# Point mutations in a minibinder against a tRNA adenosine deaminase-associated protein

The surface covered by the binder on this tRNA adenosine deaminase-associated protein is formed by two helical segments and their neighbouring loops, and it mixes acidic side chains with hydrophobic ones. The target sequence may represent a single domain.

Target sequence: MSTFAAAVARGKNGWTASELELTGAADLDEVVDRLRDAEPDADLSLLFVEADDQYLVILRLDEGEDLRVFGSDSAFADESRFGALLLADIETPALEIDDLAAPRPAADDDEDDRPAADPDADPIGDVEILTDLGVSSHRLLTLCGLEGMLPADVTAEICQKLGCGDELEELREI

Starting binder, 63 residues: MELDEEYEIAKRNGLEYEFAVYIIREYERKGEIRLLIWEVYYIFGEETAQEFIKIYKELLANR

The two are predicted to dock like this:
Amino acid sequence: MSTFAAAVARGKNGWTASELELTGAADLDEVVDRLRDAEPDADLSLLFVEADDQYLVILRLDEGEDLRVFGSDSAFADESRFGALLLADIETPALEIDDLAAPRPAADDDEDDRPAADPDADPIGDVEILTDLGVSSHRLLTLCGLEGMLPADVTAEICQKLGCGDELEELREI
Amino acid sequence: MELDEEYEIAKRNGLEYEFAVYIIREYERKGEIRLLIWEVYYIFGEETAQEFIKIYKELLANR
Repeated sequence: MSTFAAAVARGKNGWTASELELTGAADLDEVVDRLRDAEPDADLSLLFVEADDQYLVILRLDEGEDLRVFGSDSAFADESRFGALLLADIETPALEIDDLAAPRPAADDDEDDRPAADPDADPIGDVEILTDLGVSSHRLLTLCGLEGMLPADVTAEICQKLGCGDELEELREI
Repeated sequence: MELDEEYEIAKRNGLEYEFAVYIIREYERKGEIRLLIWEVYYIFGEETAQEFIKIYKELLANR
């Protein structure tokens, strides 16, 4: 399993970004502690966990407290101990959605802007996690399911909207 | 398109079903029916999402 965990934090002097080491975290509280400790004085801390070019989990703290969690696909918790750890406290929706696949179009050249991302993704958690920051629940769900974007692309798009895109990109280039 | 605003307008005018059929067809045309159901679930709640699922299945059965 390949994971990348980027923390971005907003404080009095603007945004900072750092990569978090999550190896060996025993539970979600330990992950939260590591996020808080990345910038203890932040008024906002976000953690973007990108796994296997397939899954994105967002954690949010406001002033080091009030944890909020969003996952792009609940399957991450089923396929990974680490995914189950991150998504442990979130109720799974009781919807009968698995058999809603529309009949797939025949193989004509319908190449309109349909995303290449996994259309079977089941988003979970706090879809309003970024709404006050200018990323609506509709936008977040679209990015995660329909924009043809890998987790790293979704993180980059969100961070550009928040104003910390340069900080994030510098982190990846190290 | 702002789904919550348009649905509220349809509700006020007694056109909830007609809107549901319209928007289901729009999302289905794009291959996005699962996205629609998740949006409805998280914006309007489980009961509304199950009603949209029911309507979608009825539309499929009548093709």

All structures and changes in binding reported here were computed, and none was measured. Each mutant carried one mutation in the binder and was compared with the incumbent, the best design up to that point. The starting design, which the model could not place reliably on the target, was the initial incumbent.

## 1. Position 37, threonine

Threonine in place of Ile37, in the binder's third helix, gave a poorer predicted binder. Threonine is smaller and more polar, but neither design was docked with confidence, so no lost contact could be identified.

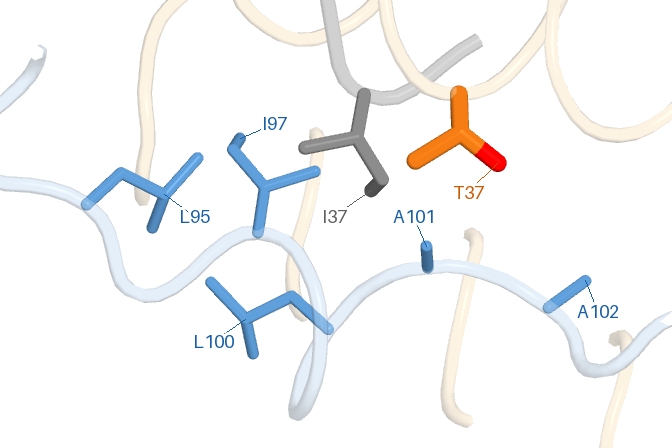
Threonine (orange) in place of Ile37 (gray), with target residues in blue, including Leu95, Ile97 and Leu100. The close-ups each come from a single predicted structure, whose polar contacts are dashed; the discussion ignores those that don't recur across predictions.

## 2. Position 38, glutamine

With glutamine in place of Trp38, also in helix 3, the mutant came out behind in the prediction. Its placement remained uncertain, and any role for the loss of the large aromatic ring was conjecture.

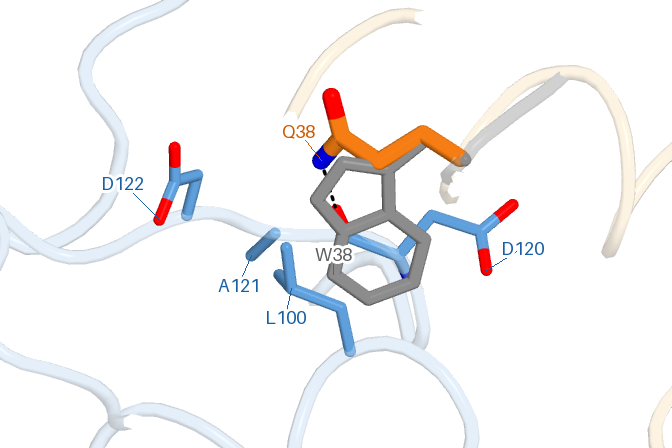
Glutamine in place of Trp38, with the old binder overlaid on the new pose, and target Leu100, Asp120 and Asp122.

## 3. Position 39, alanine

Alanine in place of Glu39 was predicted to be neutral. Removing this negative charge from helix 3 left the binder without a dependable pose, and the starting design was kept.

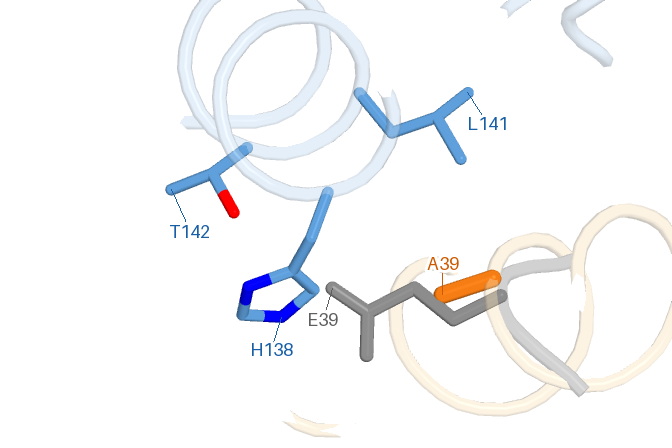
Alanine in place of Glu39, with target His138, Leu141 and Thr142.

## 4. Position 39, proline

Proline in place of Glu39 weakened the modelled interaction. No trustworthy contacts were available. Because alanine had been tolerated, the likelier cause was that proline, which lacks a backbone amide hydrogen, disturbed the helix.

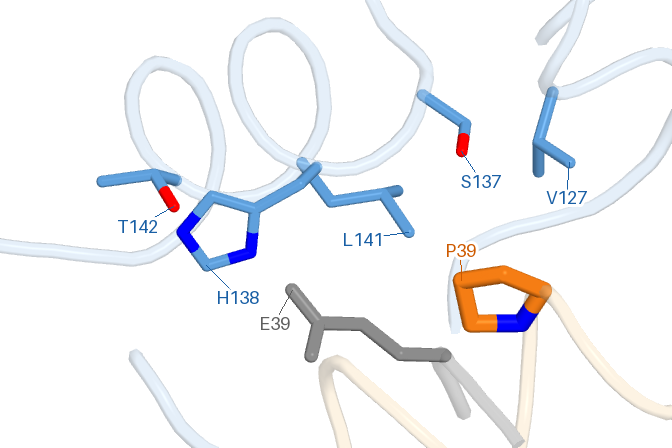
Proline in place of Glu39, with target Ser137, His138, Leu141 and Thr142.

## 5. Position 63, methionine

Methionine in place of Arg63 left the prediction essentially unchanged. The mutation removed a positive charge from the binder's C-terminal loop, and the binding mode stayed unresolved.

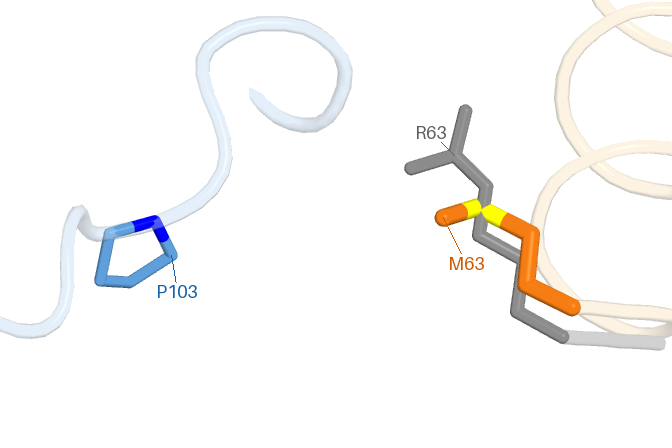
Methionine in place of Arg63, with target Pro103.

## 6. Position 42, isoleucine

Isoleucine in place of Tyr42, in helix 3, was predicted to be deleterious. The position stayed hydrophobic but lost its ring and hydroxyl. With both poses uncertain, contacts could not explain the decline.

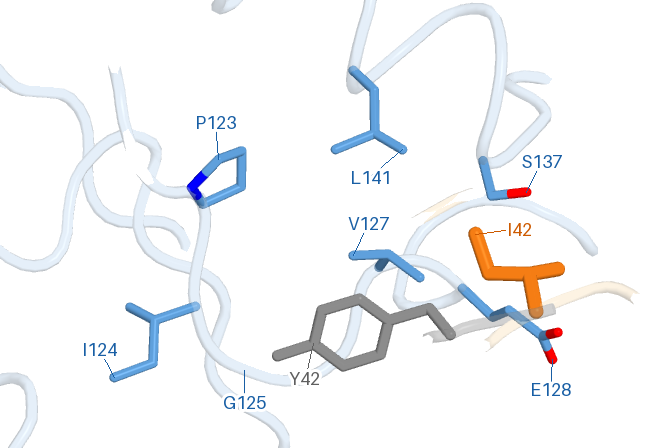
Isoleucine in place of Tyr42, with target Pro123, Val127 and Leu141.

## 7. Position 35, arginine

The mutant with arginine in place of Leu35 finished about level in the prediction. A positive charge on helix 3 might have suited an acidic target, but no credible pose emerged and the mutation was not retained.

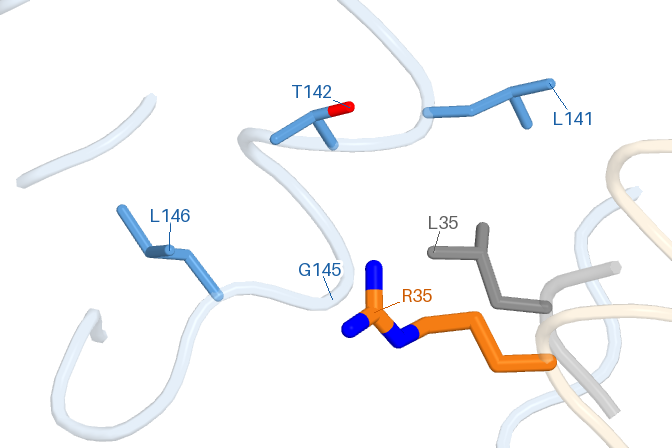
Arginine in place of Leu35, with target Leu141, Thr142, Gly145 and Leu146.

## 8. Position 41, phenylalanine

Phenylalanine in place of Tyr41 made no appreciable difference to predicted binding. This helix 3 mutation kept the ring and removed only the hydroxyl, and the binder's position was still ill defined.

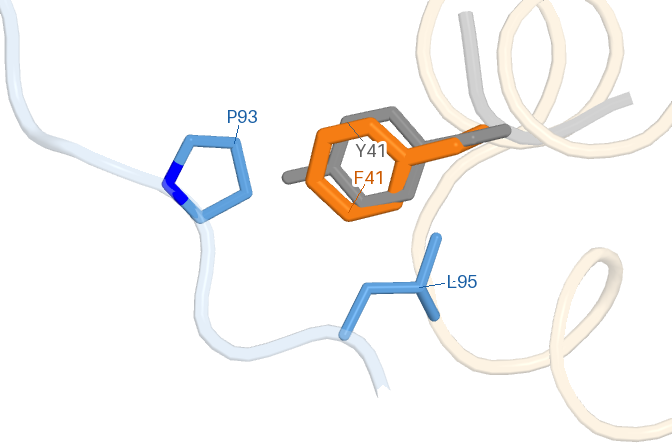
Phenylalanine in place of Tyr41, with target Pro93 and Leu95.

## 9. Position 42, aspartate

With aspartate in place of Tyr42, the modelled interaction got weaker, and no reliable contacts could be assigned. A hydrophobic and an acidic replacement had now both fallen behind, suggesting that tyrosine's ring or hydroxyl mattered.

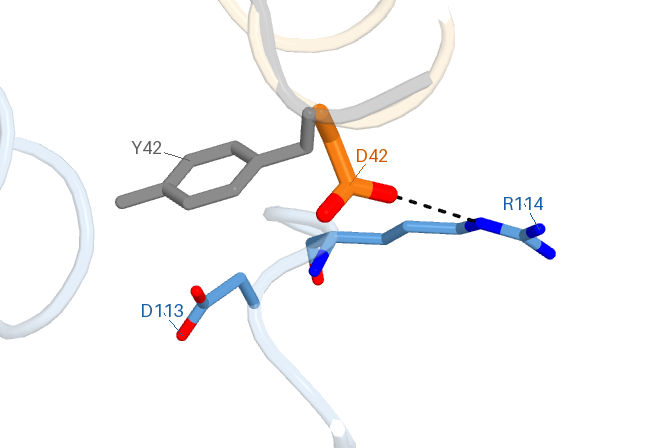
Aspartate in place of Tyr42, with the old binder overlaid on the new pose, and target Asp113 and Arg114.

## 10. Position 56, valine

Valine in place of Tyr56, in helix 4, produced a poorer predicted binder. Valine offers less surface and is less suited to helices, but the uncertain poses could not distinguish these explanations. The starting design remained the incumbent.

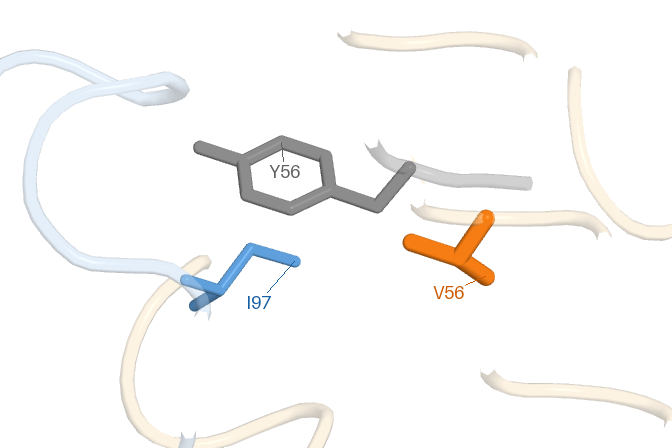
Valine in place of Tyr56, with the old binder overlaid on the new pose, and target Ile97.

## 11. Position 32, tyrosine

Tyrosine in place of Glu32, in helix 3, gave a better predicted binder. The model now placed the binder with confidence, with the new ring resting against target Pro119 and Leu146. An aromatic side chain probably suited these nonpolar loop residues better than a carboxylate, and shedding a negative charge may also have helped on an acidic target. This mutant became the incumbent.

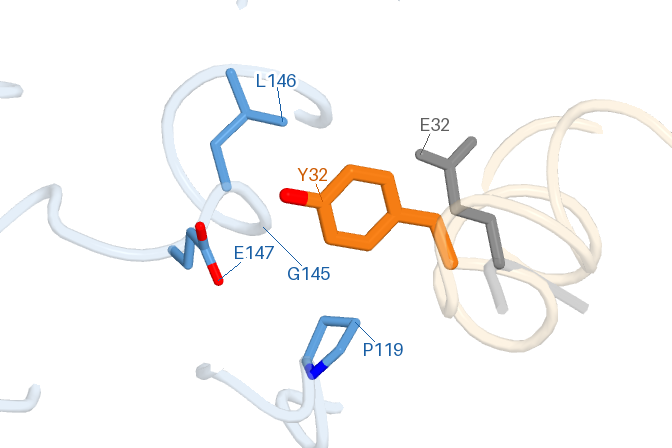
Tyrosine in place of Glu32, with target Pro119, Gly145, Leu146 and Glu147.

## 12. Position 57, tyrosine

Tyrosine in place of Lys57, in helix 4, came out behind in the prediction. The lysine had formed a salt bridge with target Asp99, whereas the tyrosine hydrogen-bonded to that residue's backbone and lay against target Leu100.

Elsewhere, binder Tyr42 lost its packing and backbone hydrogen bond with target Pro123, and binder Asp4 came close to the like charge of target Glu128. Binder Tyr27 gained a hydrogen bond and packing with target His138, but the gains apparently did not offset the losses.

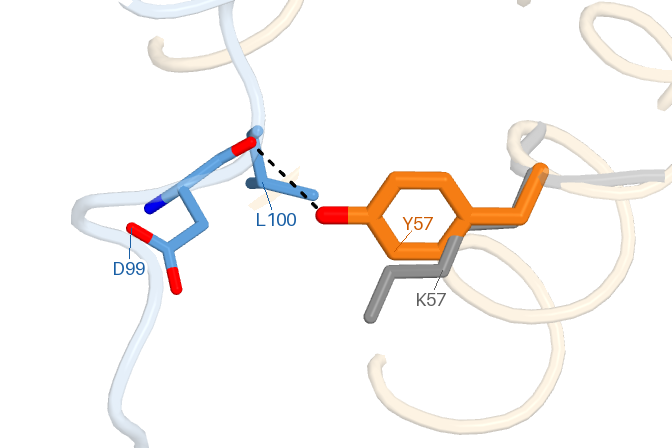
Tyrosine in place of Lys57, with the old binder overlaid on the new pose, and target Asp99 and Leu100.

## 13. Position 37, lysine

Lysine in place of Ile37 was predicted to be strongly deleterious. The isoleucine had nestled against target Ile97 and Leu100, and the mutant could no longer be docked reliably. Together with the earlier threonine result, this suggested that the position needed a nonpolar side chain, despite the target's many acidic residues.

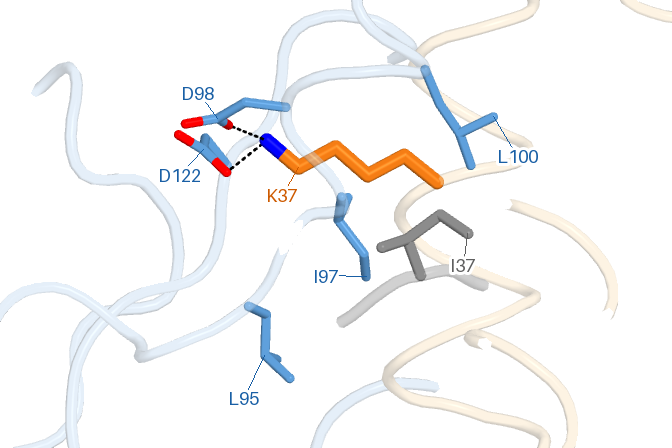
Lysine in place of Ile37, with target Leu95, Ile97, Asp98 and Leu100.

## 14. Position 34, glycine

Glycine in place of Arg34, in helix 3, made a far poorer predicted binder. The arginine had formed salt bridges with target Asp98 and Asp122, hydrogen-bonded to the backbone of target Ile97 and Asp120, and packed against target Ile97 and Ala101. Without it, the pose became uncertain. Its long, charged side chain probably tied two acidic segments of the target to the binder, although glycine may also have loosened the helix.

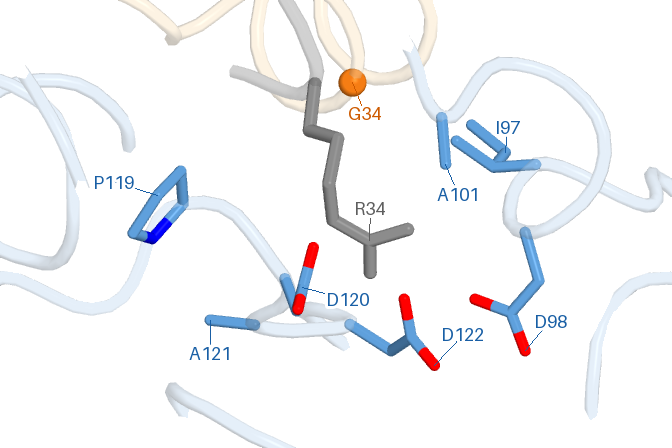
Glycine in place of Arg34, with target Ile97, Asp98, Asp120 and Asp122.

## 15. Position 35, methionine

Methionine in place of Leu35 was predicted to be neutral. The leucine had only grazed target Leu141, Thr142 and Gly145. Methionine settled against target Gly145 and Leu146, and binder Glu2 gained a hydrogen bond to target Ser136. As arginine had also made little difference, the position appeared permissive, and leucine was kept.

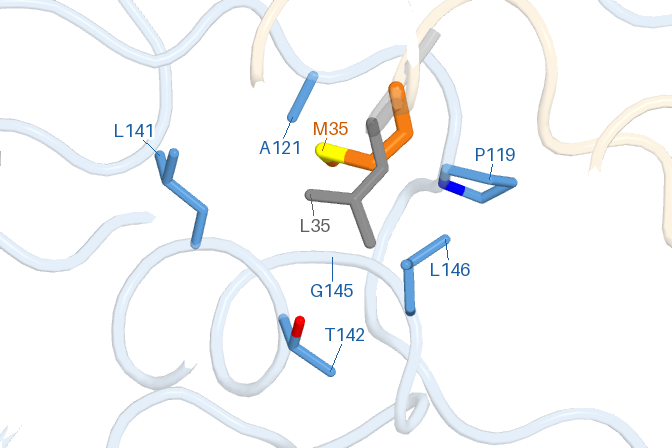
Methionine in place of Leu35, with target Leu141, Thr142, Gly145 and Leu146.

## 16. Position 27, phenylalanine

Phenylalanine in place of Tyr27, in helix 2, weakened the modelled interaction. The tyrosine had made only marginal contact with target His138, yet removing its hydroxyl left the binder's placement in doubt. So light a contact did not explain the result.

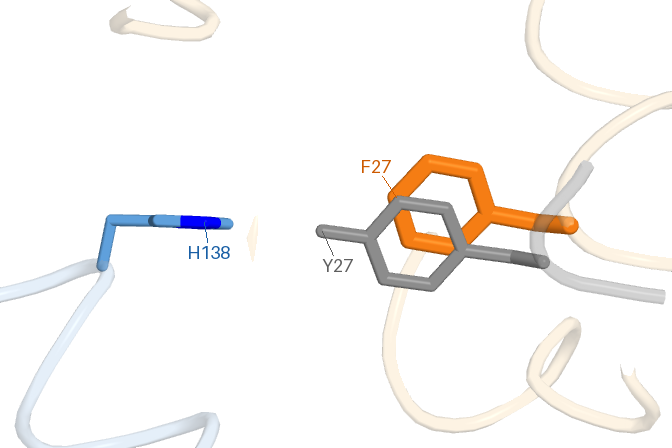
Phenylalanine in place of Tyr27, with target His138.

## 17. Position 39, glutamine

With glutamine in place of Glu39, the mutant came out far ahead in the prediction. The glutamate had hydrogen-bonded to target His138 and Thr142 and packed against target Leu141. Glutamine kept these contacts and added both packing against His138 and a hydrogen bond to its backbone. Binder Glu2 also gained hydrogen bonds to target Ser136 and His138, and binder Leu3 came to rest on that histidine.

An amide can donate a hydrogen bond to a backbone carbonyl, which a carboxylate cannot. This probably mattered more than charge removal alone, since alanine had brought no gain, albeit in the starting design. The mutation was carried forward.

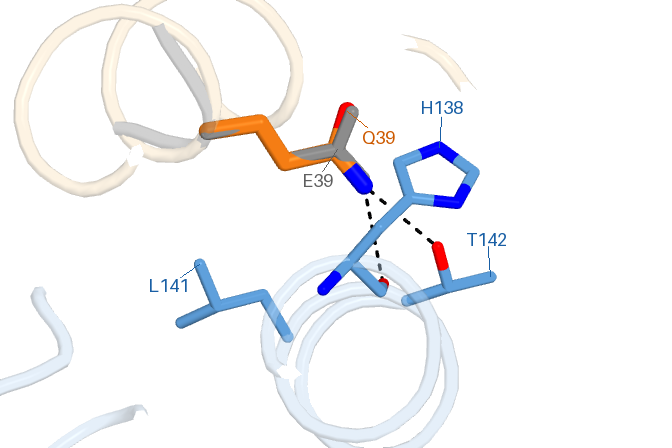
Glutamine in place of Glu39, with target His138, Leu141 and Thr142.

## The resulting design

The best design combined tyrosine in place of Glu32 with glutamine in place of Glu39. It was a far better predicted binder than the starting design, and its interface was modelled with confidence.

Final binder: MELDEEYEIAKRNGLEYEFAVYIIREYERKGYIRLLIWQVYYIFGEETAQEFIKIYKELLANR

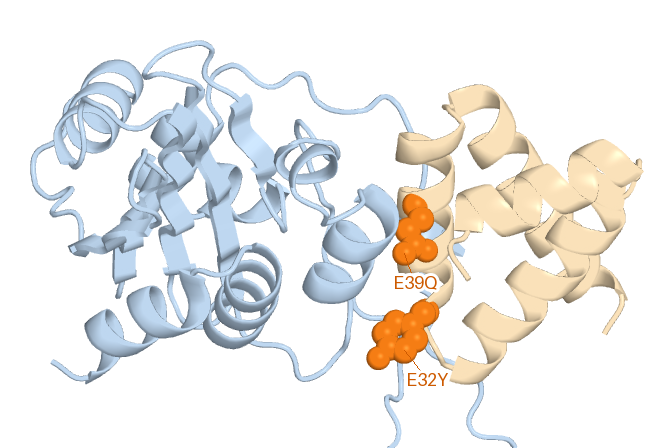
The final complex, with the target in pale blue, the binder in pale orange and the mutated Tyr32 and Gln39 as orange spheres.

## What the predictions favored

Binder helix 3 carried most of the interface. The predictions favored arginine at position 34, between target Asp98 and Asp122, and a nonpolar side chain at 37, against target Ile97 and Leu100. They preferred an amide at 39, beside target His138 and Thr142, and tyrosine at 32, which in the final model packed against target Leu146 and hydrogen-bonded to the backbone of target Glu147.

Large aromatic residues were also favored at 38 and 42, although their replacements were tested only without a reliable pose. In the final model, binder Trp38 covered target Pro93, Leu95, Ile97 and Pro123 and hydrogen-bonded to target Asp122. Binder Tyr42 met target Pro123, Val127 and Leu141. On helix 4, the predictions favored Tyr56 against target Leu100 and Lys57 paired with target Asp99.

Binder positions 35, 41 and 63 tolerated the replacements tried. The predictions argued against polar or charged residues at 37, glycine at 34, proline at 39, smaller side chains at 38, 42 and 56, and loss of the charge at 57 or the hydroxyl at 27.